The starting design was a 63-residue minibinder that laid two helices against an AMMECR1 domain-containing protein from Anaerococcus, resting mainly on the target's strands and the end of its chain. All structures and binding outcomes described here are computational predictions, not experimental measurements.

Target sequence: MDKFVKLAFDSLRHYLDTGKYLDKYDEEFEDNHNGVIIEIKMGDKRERAGSIYPTRKNIGLDIINETVNLGIFNNALAIKEDDLDDIYIQVLEINKVKPIAKIEDFGVYHGLLLNYNNNPVIVYRNDYESDYQMYEDAKDRANIDEFDVYNLEKFKIVRHI

Starting binder sequence: MLSREVLAELLEDVLSNMDYEMEEMIAAIESGDPGDDVTADDIKDFVKQSKSNLENLLEMAKQ

The two are predicted to dock like this:
């Protein structure tokens, strides 16, 4: 099992067993300061949580906390102990973030971060038929006015499965 | 239990990720942009992680 995925899964199991966040993880996670997104598949559901940028001291803490918050405290999944055999976790480690001036500069990246009035919208290229469709949906979700100023960043992931 | 449908979806996730990564690396090499240099270590890391993901899926399929 991939070590990132194992940490995420162990974090869920630990919380279900004890009601506490896992507080031990390998030293290599302490030295990693990348952003991370957790993706959980359960049945027909696929849910994501996390950030392009680090939100805690290291990636280990982000994996532990984001996995539990998405799996247990988000009503979309509401994972119980009996569900653990039927879930699949992927860890999307953010390894590159680049600002872009326009969507035409997106290239072949995995996702887009649109930030408008401190309201970040994250969209993933695989969820859309085209870069343009993805970009228009991001603008719609951010409720951007035609003349407003916003920031675009593209990101790449290392997918752990 | 890993169903055929779930296995297919996880394989699509891995293959799509590999396609995007490969296309990005090719585009960076072709552009010649100094900020987008692809190194041998970048390629090694890509191959290593892609192989690891496929090995993990194969192991799950054997369960």
């Amino acid at each position: 099992m991939d070590k990132f995925v194992k940490l995420a899964f162990d974090s869920l199991r630990h919380y279900l067993d004890t009601g506490k966040y896992l507080d031990k993880y390998d030293e290599e996670f302490e030295d990693n300061h990348n952003g991370v997104i957790i993706e959980i598949k359960m049945g027909d559901k696929r849910e994501r949580a996390g950030s392009i940028y680090p939100t805690r001291k290291n990636i280990g803490l982000d994996i532990i906390n984001e996995t539990v918050n998405l799996g247990i405290f988000n009503n979309a999944l509401a994972i119980k102990e009996d569900d653990l055999d039927d879930i699949y976790i992927q860890v999307l480690e953010i390894n590159k973030v680049k600002p872009i001036a326009k969507i035409e500069d997106f290239g072949v990246y995995h996702g887009l971060l649109l930030n408008y009035n401190n309201n970040p919208v994250i969209v993933y290229r695989n969820d859309y038929e085209s870069d343009y469709q993805m970009y228009e949906d991001a603008k719609d979700r951010a409720n951007i006015d035609e003349f407003d100023v916003y920031n675009l960043e593209k990101f790449k992931i290392v997918r752990h499965i | 239990m890993l169903s055929r449908e779930v296995l297919a979806e996880l394989l699509e996730d891995v293959l799509s990720n590999m396609d995007y990564e490969m296309e990005e690396m090719i585009a960076a090499i072709e552009s010649g942009d100094p900020g987008d240099d692809v190194t041998a270590d970048d390629i090694k890391d890509f191959v290593k992680q892609s192989k690891s993901n496929l090995e993990n899926l194969l192991e799950m399929a054997k369960q």

The binder's first helix ran from target Tyr88 and Lys41, past Arg159 and His110, to a patch formed by Val108, Tyr109 and Lys156. Its second helix followed the target's closing residues, Val158 to Ile161. Each mutant was built on the running best, initially this design, and compared with it. Below, residues belong to the binder unless assigned to the target.

The first mutant changed Leu10 to Phe, Glu24 to Arg and Asn53 to Arg. Leu10 had packed against target Tyr88 and Ile161, Glu24 against target Tyr109 and Lys156, and Asn53 had hydrogen-bonded to the backbone of target Arg159 and Ile161. The mutant scored far below the running best and had no reliable pose. Arginine may have been repelled by target Lys156, but the mutations could not be separated.

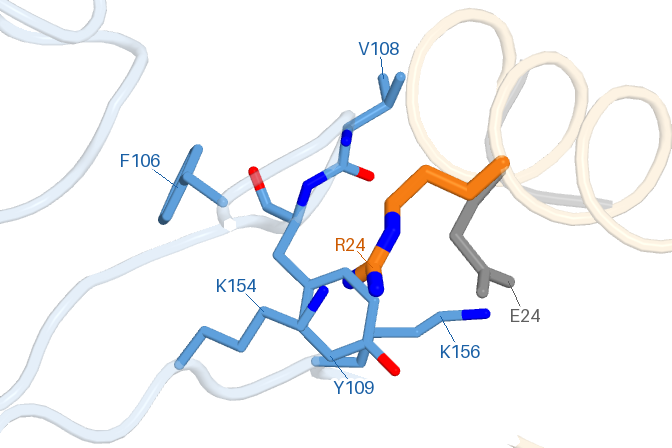
Glu24 to Arg, overlaid on the earlier pose near target Val108, Tyr109 and Lys156, with the old side chain gray, the new one orange and target residues blue. Dashes in these pictures mark polar contacts in a single prediction; the description keeps to bonds found in a majority of the models.

Ser52, in the second helix, had no steady contact with the target and was changed to Lys. This was predicted to diminish binding. The lysine formed a salt bridge with target Asp2, so the contacts did not explain the loss.

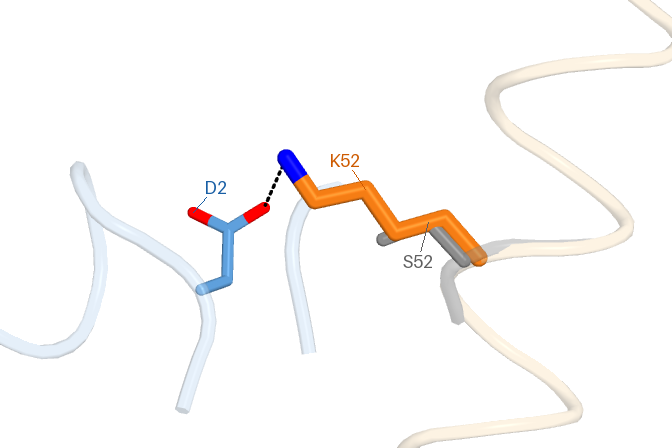
Ser52 to Lys beside target Asp2.

Leu10 to Phe was next combined with Tyr20 to Phe and Glu24 to Leu. Tyr20 had lain against target Val108, His110, Arg125 and Asn126, hydrogen-bonding to the last. The mutant underperformed in silico, and its placement was uncertain. A hydroxyl and a negative charge had both been removed, and either, or the extra bulk at position 10, could have mattered.

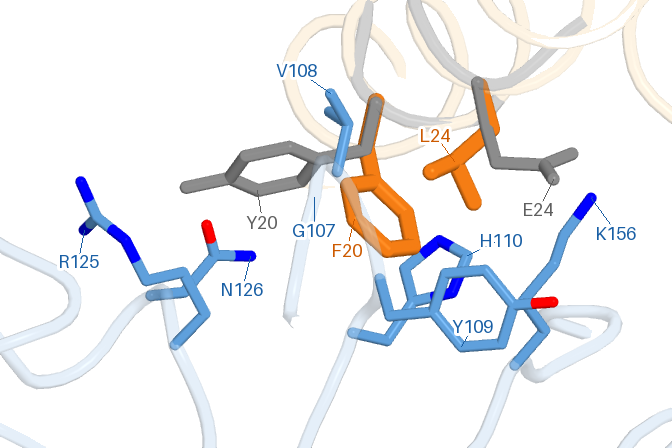
Tyr20 to Phe and Glu24 to Leu, overlaid on the earlier pose near target Val108, His110, Asn126 and Lys156.

Another mutant carried Asn17 to Leu, Glu24 to Ile and Asp36 to Phe. Asn17 had hydrogen-bonded to target His110 and touched Arg159, while Asp36, in a loop, had paired with target Lys98. The combination was predicted to be highly damaging, and no convincing complex emerged. The hydrophobic replacements presumably could not satisfy these polar partners.

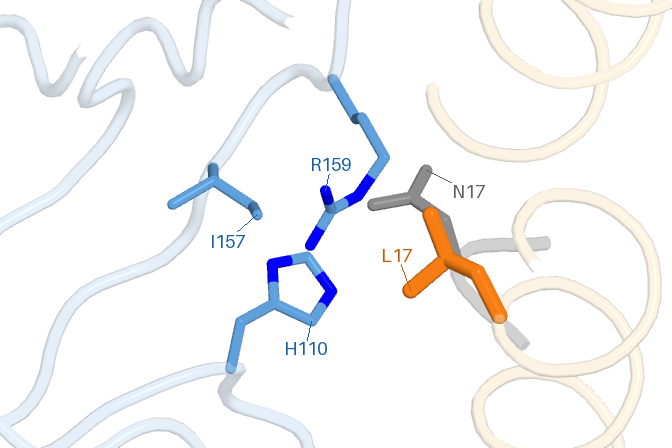
Asn17 to Leu among target His110, Ile157 and Arg159.

Leu10 to Met, Glu23 to Asp and Asn53 to His altered two neighbors of target Ile161 and, at position 23, a contact with target Val108. This mutant scored far below the running best, without a dependable pose. Histidine may have been unable to reproduce the backbone hydrogen bonds of Asn53, although that mutation was not isolated.

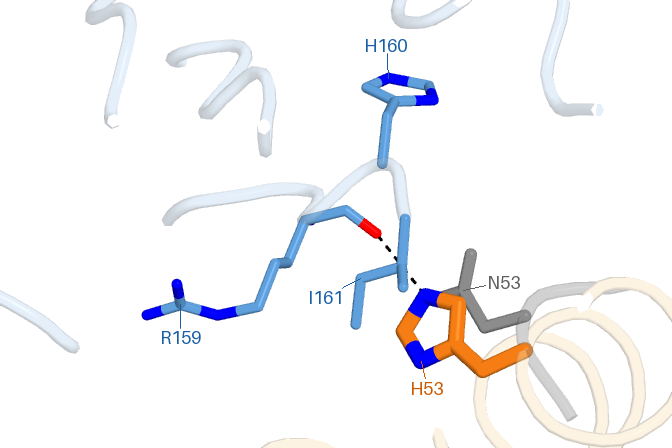
Asn53 to His beside target Arg159, His160 and Ile161.

Asn56, which hydrogen-bonded to the backbone of target Ile161, was changed to Asp alone. Predicted binding diminished sharply, and the binder could not be placed with confidence. Aspartate has nearly the shape of asparagine but cannot donate a side-chain hydrogen bond. Its charge may also have been repelled by target Asp2 and the end of the modelled chain.

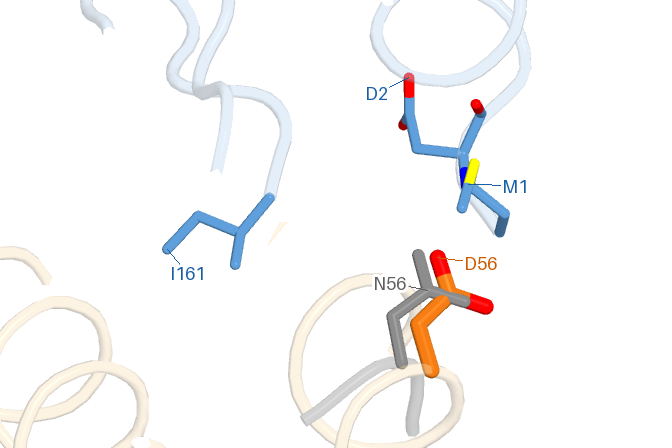
Asn56 to Asp near target Met1, Asp2 and Ile161.

Leu57 to Gln placed a polar group where leucine had packed against target Ile161. The mutant underperformed in silico. Glutamine hydrogen-bonded to the backbone of that residue, but the binder shifted, separating Leu2 from target Tyr88 and Asp13 from target Arg46. The new bond apparently did not make up for the fit of leucine.

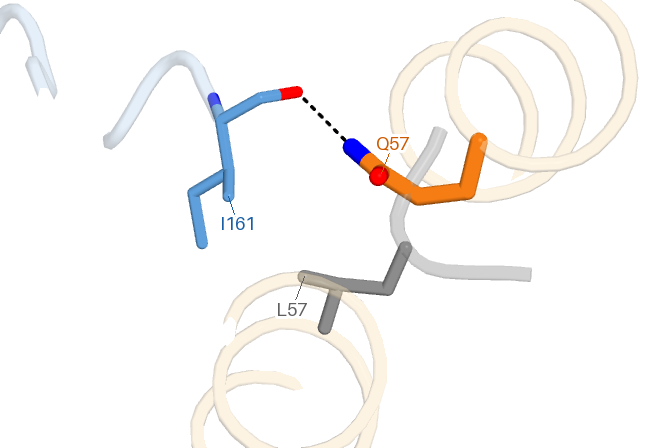
Leu57 to Gln beside target Ile161.

Glu9 to Ile replaced the first helix's salt-bridge partner for target Lys41. The mutation was predicted to be damaging. Isoleucine found no steady contact, and the binder moved, again losing the Leu2 packing and the Asp13 salt bridge. Although Asp37 and Asp42 gained pairings with target Lys98 and Lys96, the result suggested that Glu9 helped hold the helix in position.

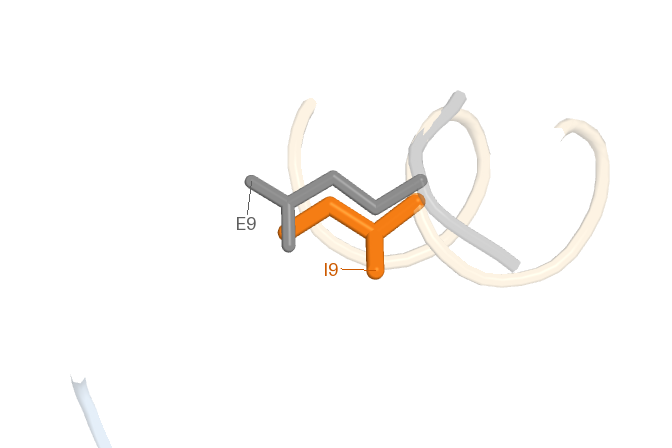
Glu9 to Ile, with the old binder overlaid on the new pose and no target residue near enough to draw.

Glu9 to Lys, Glu23 to Ala and Asn56 to Thr together altered the contacts with target Lys41, Val108 and Ile161. The mutant scored far below the running best and gave no trustworthy pose. Facing one lysine with another and shortening the hydrogen-bond donor at position 56 were both plausible causes.

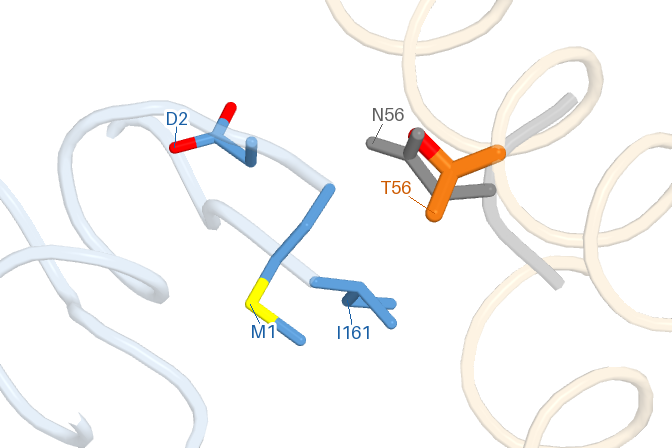
Asn56 to Thr near target Met1, Asp2 and Ile161.

Tyr20 to Trp enlarged the ring lying between target Val108, His110, Arg125 and Asn126. It was predicted to diminish binding. Tryptophan kept most of the packing and a hydrogen bond to target Asn126, but Asn17 lost its bond to target His110. The larger ring may have kept that stretch of helix from settling closely.

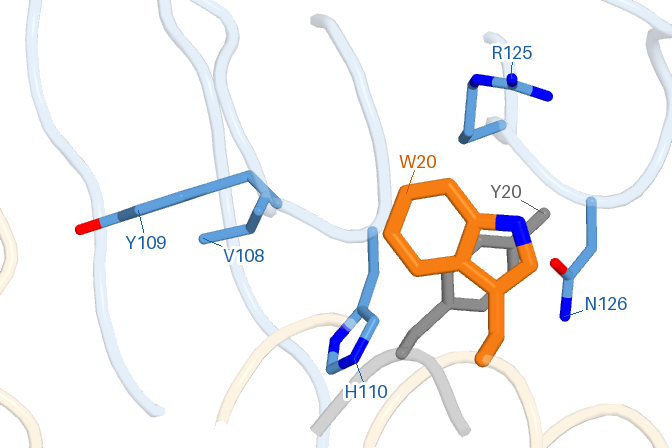
Tyr20 to Trp among target Val108, Tyr109, His110, Arg125 and Asn126.

The next mutant combined Leu11 to Phe, Tyr20 to Val and Gln49 to Asn. Leu11 had made no steady target contact, Tyr20 had reached from target Val108 to Asn126, and Gln49 had rested on target Val158. It outperformed the running best in silico by a wide margin, and all three mutations were carried forward. Val20 packed against target Val108, Tyr109 and His110, while Asn49 kept its packing and added a hydrogen bond to the backbone of target Arg159. Asn17 gained further contacts with target His110 and a bond to the backbone of Ile157. Phe11 remained off the interface. Smaller side chains may have let the helices sit closer, but no single mutation could be credited.

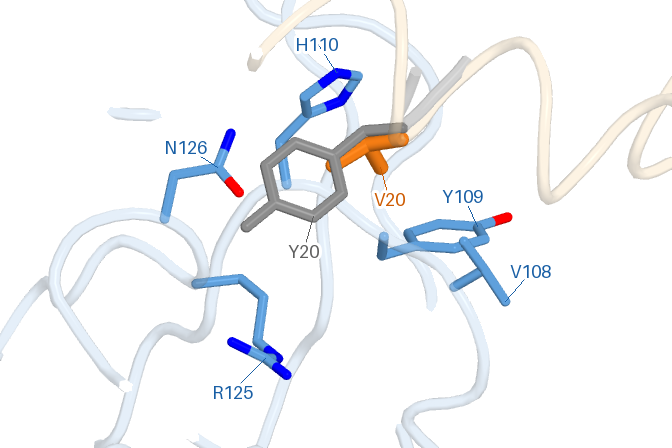
Tyr20 to Val among target Val108, Tyr109, His110, Arg125 and Asn126.

On this new background, Leu57, still against target Ile161, was changed to Ile. The mutation was predicted to be severely damaging. Isoleucine retained the contact and Met60 joined it, but Leu10 lost its hold on that residue and Asn17 lost its newly gained hydrogen bonds. Taken with the glutamine result, this suggested that the site needed leucine's shape as well as its hydrophobicity.

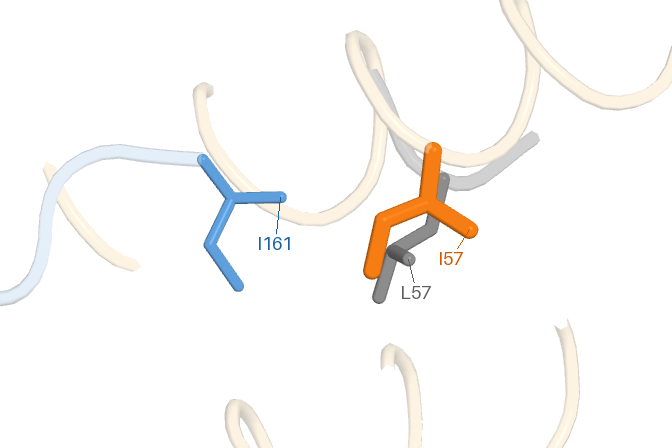
Leu57 to Ile beside target Ile161.

Glu9 to Asp, Val20 to Phe and Glu24 to Met were then introduced together. Glu9 had paired with target Lys41, Val20 had occupied the patch by target Tyr109, and Glu24 by now formed a salt bridge with target Lys156. The mutant underperformed badly in silico. In a shifted pose, Asp9 touched target Tyr88, Phe20 lay on target Arg125 and Asn126, and Met24 on target Val108 and Arg125. The loss of both salt bridges and the return of a large ring could each have contributed.

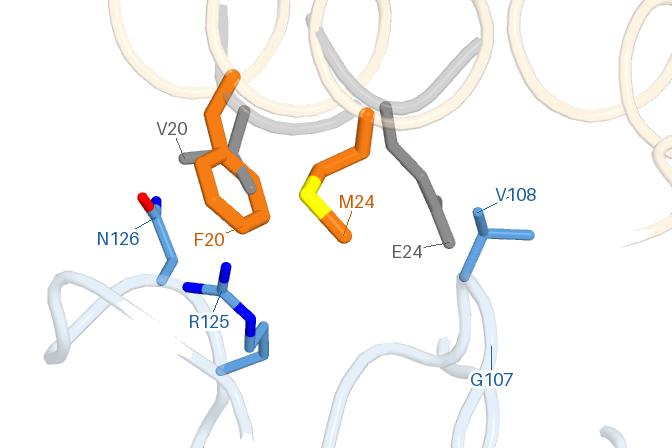
Glu24 to Met and Val20 to Phe near target Val108, Arg125 and Asn126, with the old binder overlaid on the new pose.

Glu24 to Asp shortened the side chain that packed against target Val108 and Tyr109 and paired with Lys156. This was predicted to be advantageous, and the mutant became the running best. Aspartate made the same contacts, so they did not account for the gain, though a less flexible side chain may cost less to fix in a salt bridge.

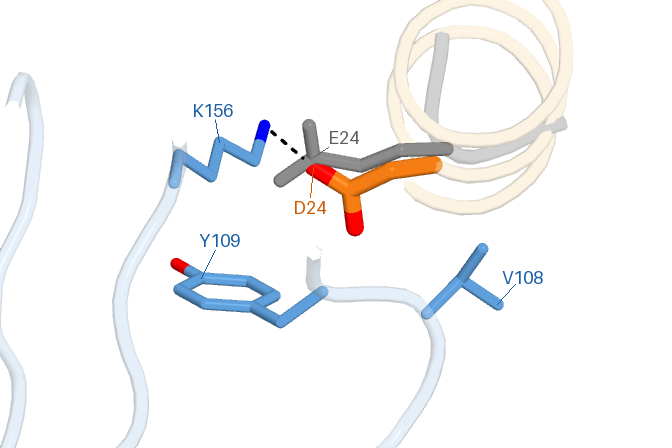
Glu24 to Asp beside target Val108, Tyr109 and Lys156.

Leu2 to Met, Val6 to Ala and Asp24 to Leu followed. Leu2 and Val6 had both touched target Tyr88, Val6 also target Lys41, and Asp24 had paired with target Lys156. The mutant scored far below the running best. Met2 and Ala6 stayed on target Tyr88, but the pose shifted, bringing Leu24 to target Arg125 and parting Asp13 from target Arg46. The missing acid was a possible cause.

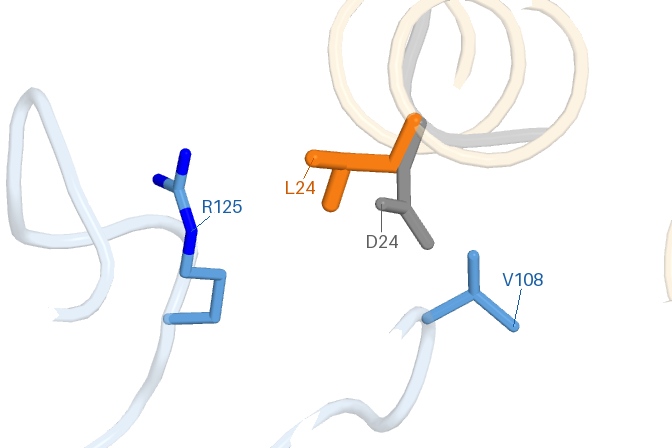
Asp24 to Leu near target Val108 and Arg125, with the old binder overlaid on the new pose.

Leu2 to Met and Asp24 to Leu were also combined with Ser52 to Lys, at a position that only grazed target Asp2. Binding was predicted to diminish greatly. Lys52 paired with target Asp2, but Met2 made only glancing contacts and Leu24 again lay on target Arg125. The displaced binder also lost the salt bridge from Glu9 to target Lys41, so the added pairing seemed poor compensation.

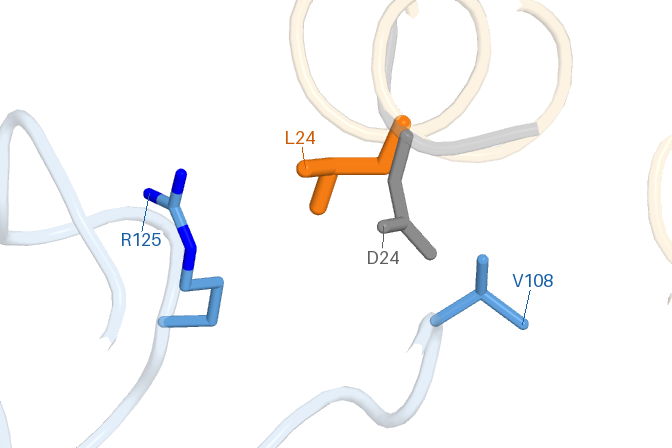
Asp24 to Leu, drawn with target Val108 and Arg125 and the old binder superimposed on the new pose.

A further mutant carried Leu10 to Phe, Asp13 to Trp and Gly35 to Gln. Leu10 had packed against target Ile161, and Gly35 had brushed target Lys98. Asp13, despite lying near the like-charged target Glu39, had paired with target Arg46 and hydrogen-bonded to Gln90. The set was predicted to be highly damaging and yielded no reliable pose. The aromatic rings may have crowded the site while removing its polar pairing.

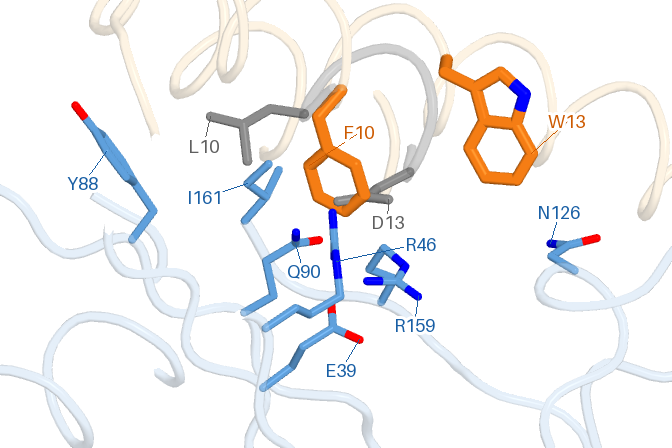
Asp13 to Trp and Leu10 to Phe, overlaid on the earlier pose near target Glu39, Arg46, Tyr88, Gln90 and Ile161.

Asp24 to Leu was made alone, at the contact with target Val108, Tyr109 and Lys156. The mutant underperformed heavily in silico. Leucine once more moved to target Arg125, and the shift cost contacts as distant as those of Leu2 and Val6. This mutation was thus sufficient for a large predicted loss, implying that the acid anchored the whole helix.

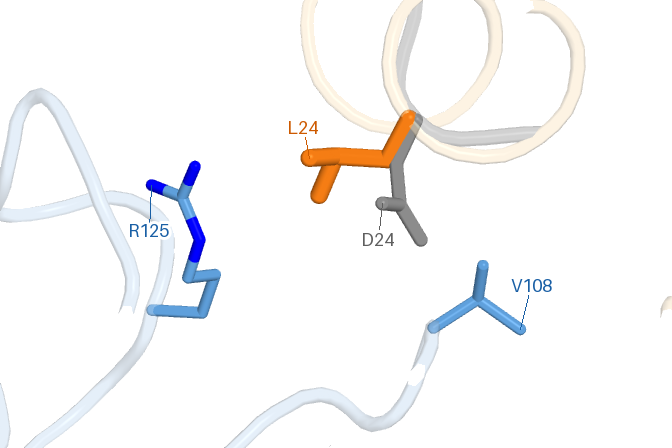
Asp24 to Leu as a single mutation near target Val108 and Arg125, with the old binder overlaid on the new pose.

The best design overall carried Leu11 to Phe, Tyr20 to Val, Glu24 to Asp and Gln49 to Asn. It scored far above the starting design, and its interface was predicted with confidence.

Final binder sequence: MLSREVLAELFEDVLSNMDVEMEDMIAAIESGDPGDDVTADDIKDFVKNSKSNLENLLEMAKQ

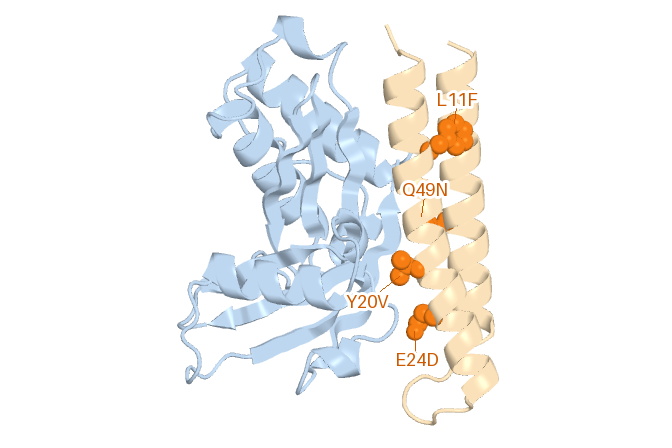
The final complex, with the target pale blue, the binder pale orange and side chains differing from the start as orange spheres.

The predictions favored acids facing the target's basic residues, most clearly Asp24 at target Lys156 and Glu9 at target Lys41, with Asp13 at target Arg46 supported less directly. They favored asparagines at positions 17, 49, 53 and 56, whose amides bonded to the target backbone from Ile157 to Ile161, although only Asn56 was tested alone. Around target Ile161 they favored leucine at position 57, with Leu10 retained beside it, and the best design placed a compact valine at position 20 against target Val108, Tyr109 and His110. They disfavored hydrophobic replacements for the anchoring acids, a larger ring at position 20, lysine at 52, aspartate at 56, and glutamine or isoleucine at 57.